# A nanobody against a MoaD/ThiS family protein

A proline stands out on the surface of this target, a MoaD/ThiS family protein. It sits where a strand gives way to the C-terminal tail, and it carries both a nonpolar ring and a backbone carbonyl that can accept a hydrogen bond.

The target sequence is: MREFSEQPRSSQQVPQFRIPGPLRNLSGGQPVVEVQAEDLRGAIDALDGLHPGFRGRLLDDQGEPREFVNLFLNEDDVRLGDGLASKLKATDEIAIVPAVAGGA

The starting nanobody is: QLQLVETGGGLVKPGGSLRLSCVVSGFTSRISENAWVRQAPGKELEWVSDIFEITGSTFYADSVKGRFTISTDNAKNTLYLQMSSLKPEDTAVYYCARYDLLSGGGKDYWGQGTQVTVSS

Folding the sequences together gives this model.
């Protein structure tokens, strides 16, 4: 059984993005990308800084989540909570779940 | 406790077809990614195709788009990869994988792999 290990820093843990297969060309094939950020907006900025292109895939021109992308903080859809202002803990996992065009 | 078992690999001539199966057993999350991933000799793992249960959406790598079709049969808890117009560069060990995003521990689960060889 294969596990993804966290890449430790001096603090030992940081939030993680789970990168879905359709977007892994942007992450160099990595299924998990660790980021340092205090909230989800900052995490997306950090992800784009590490792997350019993610901001455009996740956010529209107004800086809001695209209709065809669901973001989950752990198992919670962020749109039902604080959205991009959601605060992050070191143990959090952020799932990017794309939807079909026209099905969002 | 999640288990995945691949079958359906084999030797096939270029232009041929195969259907891979992956039987999934154990507890699953509603937020999951079901994938086929392959590794050709001497190469890194390459993502092939995905299906997301919560949205029903399917996705394909450019190298297989139009030739491969991912699907599921929920009554049999089985993930499929229908491969057509096979090429020698499709030769690889094919793994099914599942990422379970349960709170506090998301892991990828992998089967043991099934060999696909495309050769004259």
């Amino acid at each position: 059984m294969r596990e993804f290990s966290e890449q430790p820093r001096s603090s030992q843990q940081v939030p993680q993005f789970r990168i879905p297969g359709p977007l892994r060309n942007l992450s160099g094939g990595q299924p998990v990308v660790e980021v340092q950020a205090e909230d989800l907006r900052g995490a997306i900025d950090a992800l784009d800084g590490l792997h350019p292109g993610f901001r455009g895939r996740l956010l529209d021109d107004q800086g809001e989540p695209r209709e065809f992308v669901n973001l989950f903080l752990n198992e919670d859809d962020v749109r039902l909570g604080d959205g991009l202002a959601s605060k992050l803990k070191a143990t959090d996992e952020i799932a990017i779940v794309p939807a079909v065009a026209g099905g969002a | 406790q999640l288990q995945l078992v691949e079958t359906g690999g084999g030797l096939v001539k270029p232009g041929g077809s195969l259907r891979l199966s992956c039987v999934v057993s154990g507890f699953t999350s509603r937020i999951s990614e079901n994938a086929w991933v392959r590794q050709a000799p001497g190469k890194e793992l390459e993502w092939v195709s995905d299906i997301f249960e919560i949205t029903g959406s399917t996705f394909y790598a450019d190298s297989v788009k139009g030739r491969f079709t991912i699907s599921t049969d929920n009554a049999k808890n089985t993930l499929y990869l229908q491969m057509s117009s096979l090429k020698p560069e499709d030769t690889a060990v094919y793994y099914c994988a599942r990422y379970d995003l349960l709170s506090g521990g998301g892991k990828d689960y992998w089967g043991q792999g099934t060999q696909v060889t495309v050769s004259s």

All structures here are computed, and the changes in binding estimated from them have not been tested by experiment. Residues are numbered sequentially along each chain, without an antibody numbering scheme, which makes that proline target Pro98. Every mutation is in the binder.

## CDR2 and CDR3

The starting design has no reliable pose on the target, so neither Ser57 in CDR2 nor Gly106 in CDR3 has assignable contacts. What do Ser57Ala and Gly106Gln do together?

The design is expected to be a stronger binder and becomes the running best, carrying both mutations forward. Ala57 rests against target Pro98 and Ala99, while Gln106 finds no lasting partner. A methyl group plausibly suits that nonpolar patch, although this comparison cannot divide the credit between the mutations.

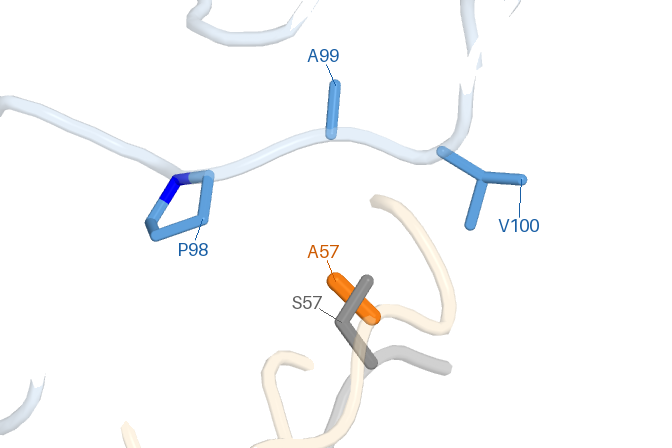
Ser57Ala is shown with the old side chain in gray, the new one in orange, and target Pro98, Ala99 and Val100 in blue. The close-ups each come from a single predicted structure, whose polar contacts are dashed; the text follows the consensus of the predictions, so the two can differ.

Ser103 in CDR3 only grazes target Glu93. How does the much bulkier Ser103Phe fare?

It is about level by the score, and serine stays. Phe103 forms a hydrogen bond to target Glu93 through its backbone, an interaction that needs no aromatic ring. The extra bulk seems to find nothing useful to cover.

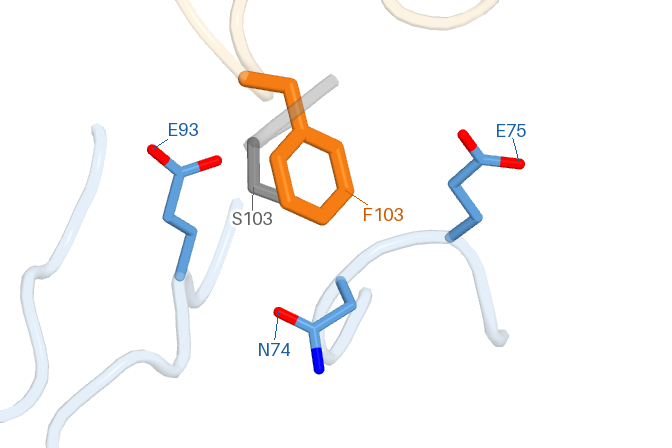
Ser103Phe is shown with target Asn74, Glu75 and Glu93.

## CDR2 beside the target's tail

Gly56 makes glancing contact with target Val100. What follows from Gly56Trp, which exchanges the smallest residue for the largest?

This design is inferior by the score and is set aside. It cannot be placed on the target with confidence, so there are no new contacts to read. The loop may need glycine's backbone freedom, or it may have trouble accommodating an indole.

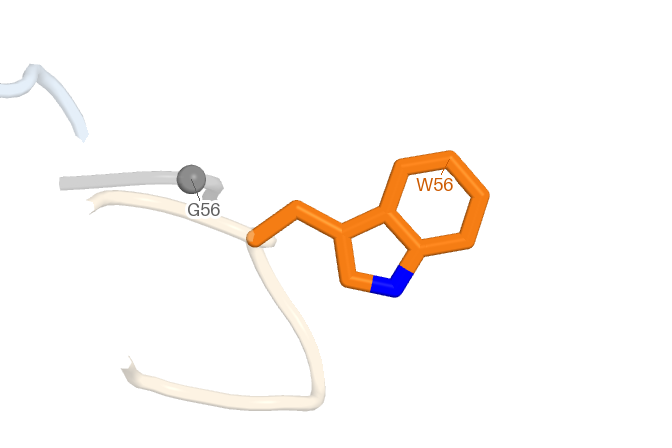
Gly56Trp is shown with no target residue close enough to be drawn.

Thr55 forms a hydrogen bond to the backbone of target Pro98 and lies against target Ala99. What is the effect of Thr55Val?

The valine design is expected to be a weaker binder, and it has no dependable pose. Valine has nearly the shape of threonine, with a methyl in place of the hydroxyl, so the missing hydrogen bond is the likely cause.

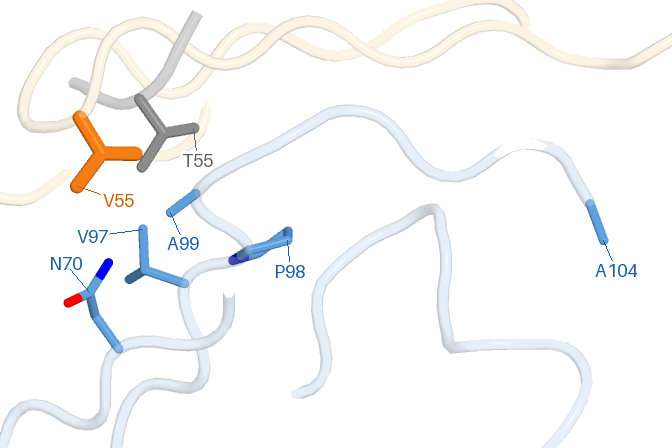
Thr55Val is shown with target residues including Asn70, Val97, Pro98 and Ala99.

What about Thr55Ile, which sets a longer side chain where threonine meets target Pro98 and Ala99?

It too is inferior to the running best by the score, and Thr55 stays. No reliable pose emerges. Isoleucine also lacks a hydroxyl, and more nonpolar surface apparently does not make up for it.

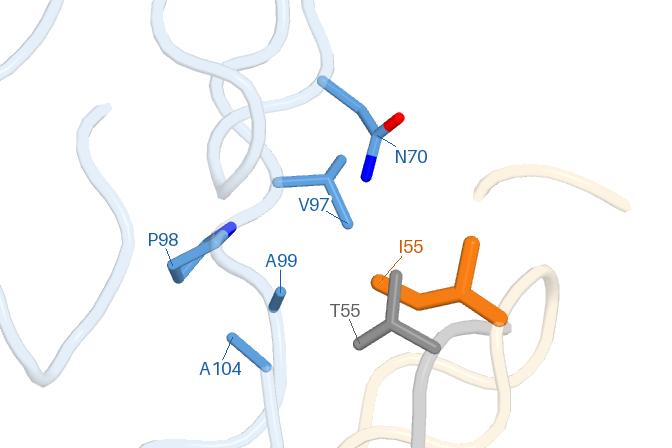
Thr55Ile is shown near target Asn70, Val97, Pro98 and Ala99.

Ala57 rests on target Pro98 and Ala99. How does the interface respond to Ala57Leu?

The result is expected to be a weaker binder, so alanine is kept. With leucine, the binder's placement becomes uncertain. Both residues are nonpolar, which points to size: there may be room for a methyl group and little more.

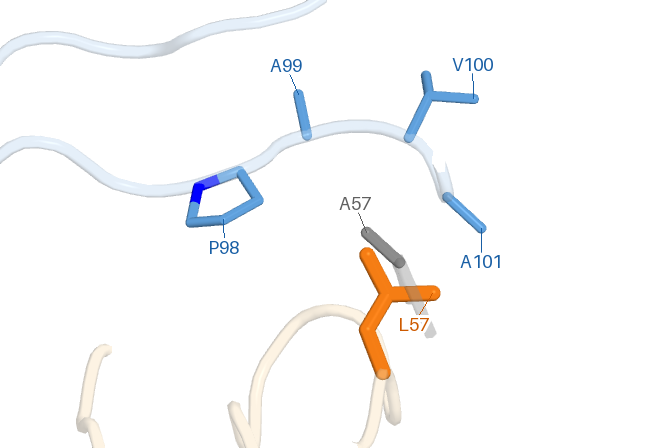
Ala57Leu is shown with target Pro98, Ala99, Val100 and Ala101.

## Around the target's arginines

Asp108 in CDR3 forms a salt bridge with target Arg18. What happens when Asp108Arg reverses its charge?

Predicted binding is about the same, and Asp108 stays. Arg108 sits near the like charge of target Arg24, and binder Asp50 loses its contact with target Pro22. These changes look unfavorable, so the contacts do not explain the tie. Water may screen the charges enough that they matter little.

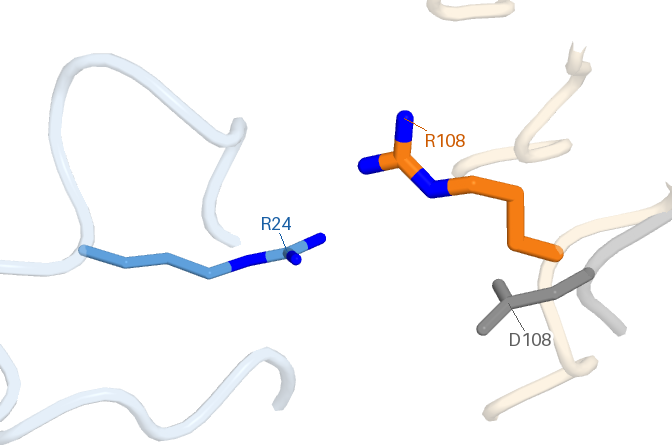
Asp108Arg is shown near target Arg24, with the old binder laid onto the new pose.

Glu33 in CDR1 lies against target Pro20, forms a hydrogen bond to the backbone of target Gly21 and makes a salt bridge with target Arg24. Where does Glu33Trp leave the design?

It is far inferior by the score and is dropped. No trustworthy pose remains. Tryptophan probably disrupts the polar contacts while pushing a large ring into a closely fitted spot, and the two effects cannot be separated here.

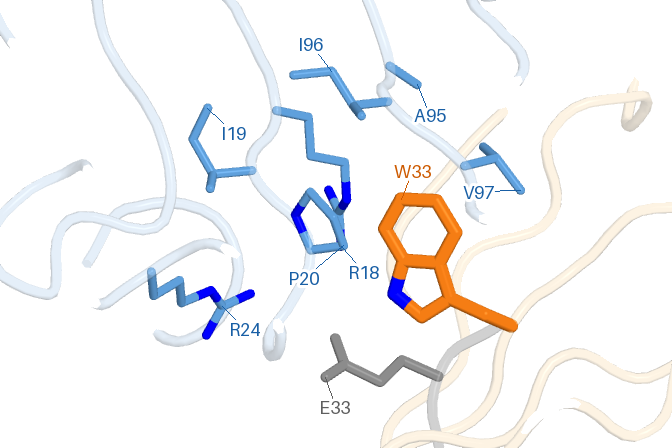
Glu33Trp is shown with target residues including Arg18, Pro20, Arg24 and Val97.

## The flanks of CDR2 and CDR3

Ala57 touches target Pro98 and Ala99, whereas Gln106 has no consistent partner. What comes of combining Ala57Leu with Gln106Tyr?

This design is expected to be a much weaker binder, and neither mutation is kept. Its pose is unresolved. Leucine alone already carries a penalty, perhaps from crowding. Tyrosine fails to offset it and may add to it.

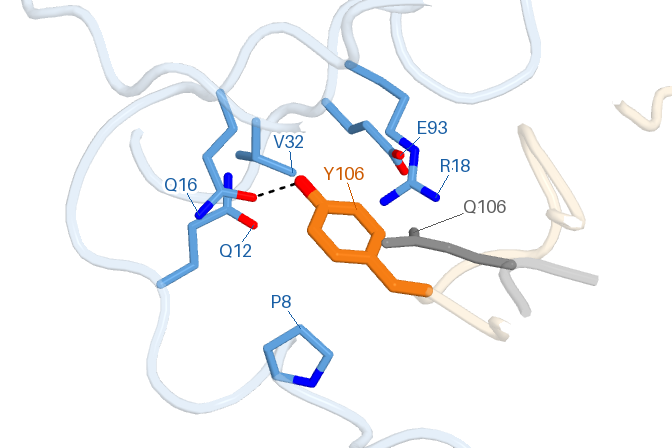
Gln106Tyr is shown with target residues including Gln16, Arg18, Val32 and Glu93.

Gln106 still has no steady contact with the target. What does a positive charge, Gln106Arg, do there?

The score hardly moves, and the running best keeps glutamine. Arg106 makes no steady contact either, which suggests that its charge stays mostly in solvent.

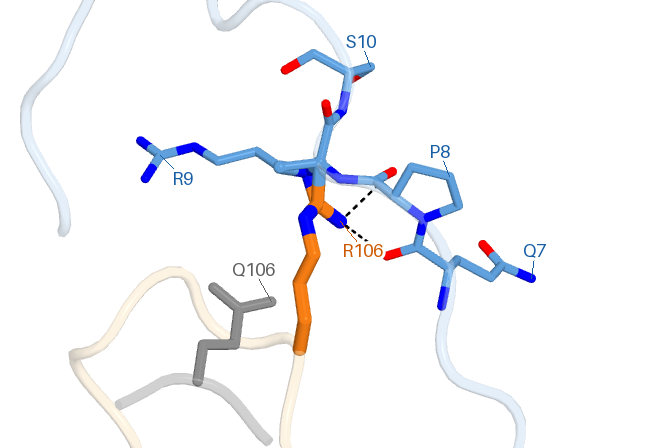
Gln106Arg is shown with target Gln7, Pro8, Arg9 and Ser10, with the old binder laid onto the new pose.

Glu53 in CDR2 likewise has no lasting contact with the target. How does Glu53Pro compare?

It is expected to be a much stronger binder and becomes the running best. Pro53 makes no steady contact itself, but the interface shifts around it. Binder Arg30 gains a hydrogen bond to the backbone of target Glu75, and the backbone of binder Gly104 gains one to target Glu93. Binder Glu33 loses its salt bridge with target Arg24, and binder Asp50 leaves target Pro22.

Proline restricts the backbone and may hold CDR2 in a shape that fits the target. Removing a negative charge could also contribute.

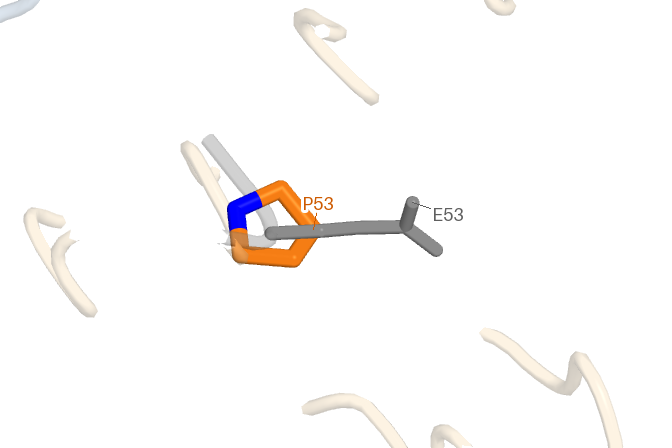
Glu53Pro is shown with no target residue near enough to appear.

## The loops facing target Glu93 and Pro98

With Pro53 in place, Ser32 in CDR1 has no steady partner, and Ser103 brushes target Arg18 and Glu93. What do Ser32Thr and Ser103Gly do as a pair?

The design roughly ties with the running best by the score, and neither mutation is carried forward. Thr32 remains unengaged, the Gly103 backbone forms a hydrogen bond to target Glu93, and binder Glu33 gains contact with target Pro20. Neither serine seems essential in this setting, though opposing effects could cancel.

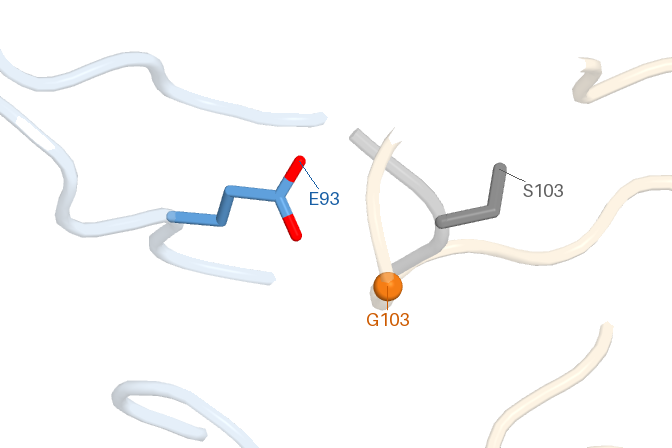
Ser103Gly is shown beside target Glu93.

Ser103 lightly touches both a positive and a negative target residue, Arg18 and Glu93. Which way does Ser103Asp move the design?

Expected binding is essentially unchanged, so serine remains. Asp103 only skims target Glu93. Elsewhere, binder Gln106 settles against target Val32, while binder Arg30 loses a salt bridge with target Glu75. The new carboxylate does not pair with target Arg18, and the other shifts may balance.

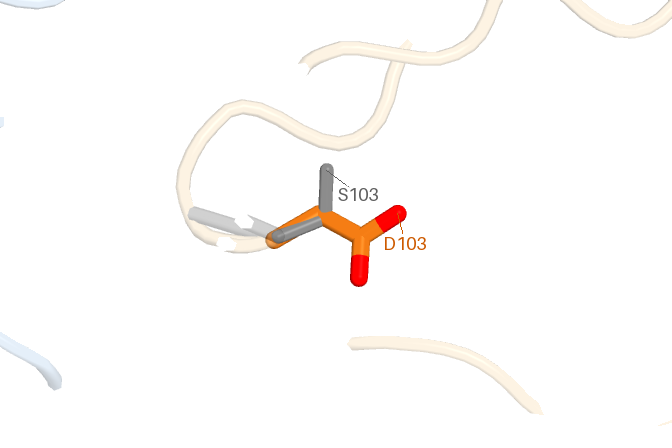
Ser103Asp is shown with no target residue within drawing range.

Thr55 now lies against target Val97, Pro98 and Ala99 and keeps its hydrogen bond to that proline's backbone. The Gly104 backbone bonds to target Glu93. What is the result of Thr55Ala with Gly104Asp?

By the score the pair is far inferior, and it is discarded. Ala55 retains only the contact with target Ala99, and Asp104 scarcely reaches target Glu93. Both hydrogen bonds are gone, although binder Glu33 gains contact with target Pro20 and a salt bridge with target Arg24. A cost for losing the hydroxyl would agree with the valine and isoleucine designs, but placing aspartate near a glutamate may also hurt.

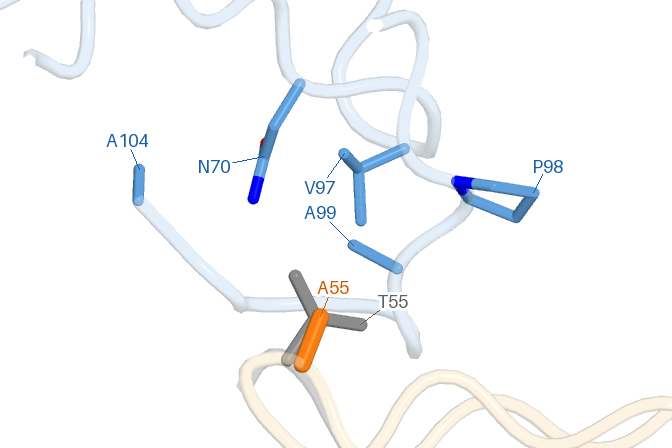
Thr55Ala is shown with target residues including Asn70, Val97, Pro98 and Ala99.

## CDR3 near target Arg18 and Pro31

In the running best, Gln106 just reaches target Arg18. What happens when Gln106Gly restores the starting residue?

The design is superior by the score and becomes the running best. Gly106 lightly touches target Arg18, Pro31 and Val32. Binder Glu33 gains contact with target Pro20, binder Leu101 meets target Ala95, and binder Asp108 forms a salt bridge with target Arg24. Binder Ile54 loses contact with target Phe72.

Glycine may let CDR3 settle more closely. The result also suggests that Ala57 supplies the benefit in the first design, though Pro53 has since changed the background.

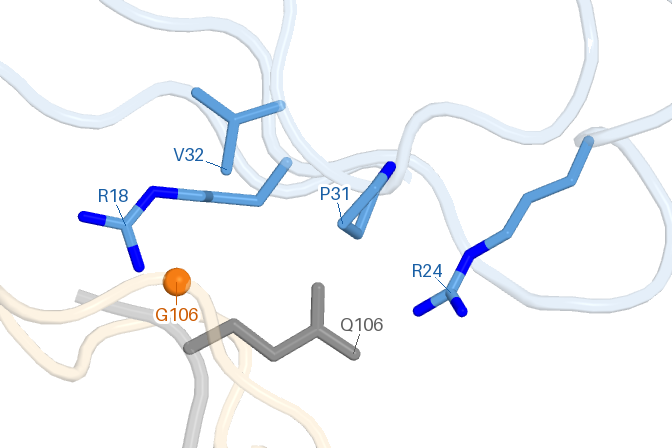
Gln106Gly is shown with target Arg18, Arg24, Pro31 and Val32.

Ser103 still brushes target Arg18 and Glu93. What does removing its hydroxyl, Ser103Ala, do?

The design is expected to be a weaker binder and is not kept. Ala103 has no steady contact. Binder Tyr99 loses its packing and hydrogen bond with target Pro31, and binder Leu101 leaves target Pro20, although binder Glu33 regains its salt bridge with target Arg24.

Phenylalanine, glycine and aspartate are tolerated here in designs carrying Gln106, so a simple need for the hydroxyl is unlikely. The loop with Gly106 may be more easily shifted, but the cause is uncertain.

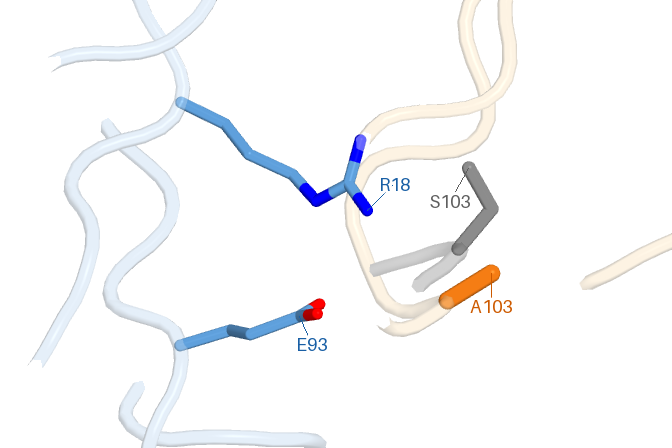
Ser103Ala is shown with target Arg18 and Glu93.

## Aromatic rings and the target's prolines

Binder Tyr99 in CDR3 lies against target Arg24 and Pro31 and forms a hydrogen bond to that proline's backbone. How does Tyr99Gly fare?

It is far inferior by the score, and tyrosine stays. Gly99 has no lasting contact, and binder Leu101 comes away from target Arg18, Pro20 and Ala95, while binder Ile54 regains target Phe72. The tyrosine probably both grips the target and positions the neighboring stretch of CDR3.

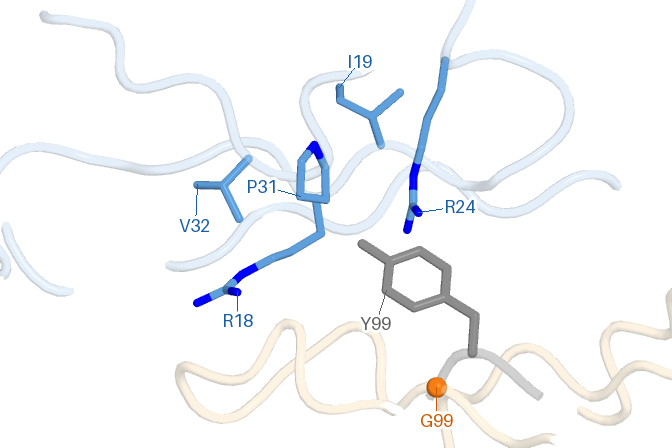
Tyr99Gly is shown with target Arg18, Ile19, Arg24, Pro31 and Val32.

Phe52 in CDR2 sits among target Pro20, Pro22, Val97 and Pro98. What follows from Phe52Ser?

The serine design is expected to be a much weaker binder, so Phe52 is retained. No convincing pose is found. Aromatic faces pair well with proline rings, and a small polar side chain presumably leaves this nonpolar patch uncovered.

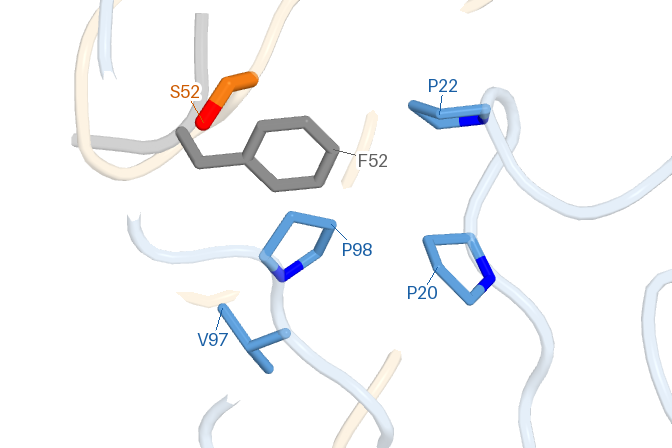
Phe52Ser is shown with target Pro20, Pro22, Val97 and Pro98.

## The whole interface

The best design overall carries Glu53Pro and Ser57Ala, with position 106 back at glycine. It is far superior to the start by the score, and its interface is predicted with moderate confidence.

Its sequence is: QLQLVETGGGLVKPGGSLRLSCVVSGFTSRISENAWVRQAPGKELEWVSDIFPITGATFYADSVKGRFTISTDNAKNTLYLQMSSLKPEDTAVYYCARYDLLSGGGKDYWGQGTQVTVSS

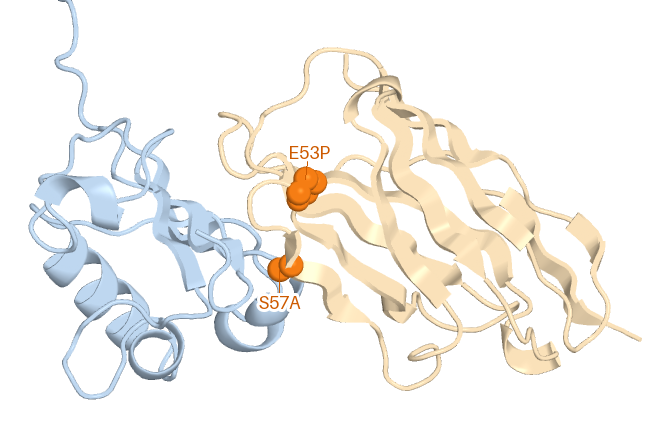
The final complex is shown with the target in pale blue, the binder in pale orange and the side chains that differ from the start as orange spheres.

The predictions favor a CDR2 fitted closely around target Pro98. That means an aromatic ring at binder position 52, a threonine at 55 to bond with the target backbone, glycine at 56 and a small nonpolar side chain at 57. Proline is favored at 53, probably for its effect on loop shape.

In the other loops, the predictions favor glutamate at 33 beside target Pro20 and Gly21, tyrosine at 99 against target Arg24 and Pro31, and glycine at 106 together with serine at 103.

Several modeled contacts come from positions that no design varies. Binder Arg30 pairs with target Glu75, binder Ile31 meets target Phe72, and binder Phe59 covers target Pro98. Binder Leu101 and Leu102 spread over target Ala95 and its surroundings.

Added bulk or charge at binder position 103 and arginine at 106 or 108 bring no predicted gain. The changes that the predictions argue against are large side chains at 33, 56 and 57, loss of the hydroxyl at 55, alanine at 103 alongside Gly106, and removal of the aromatic rings at 52 and 99.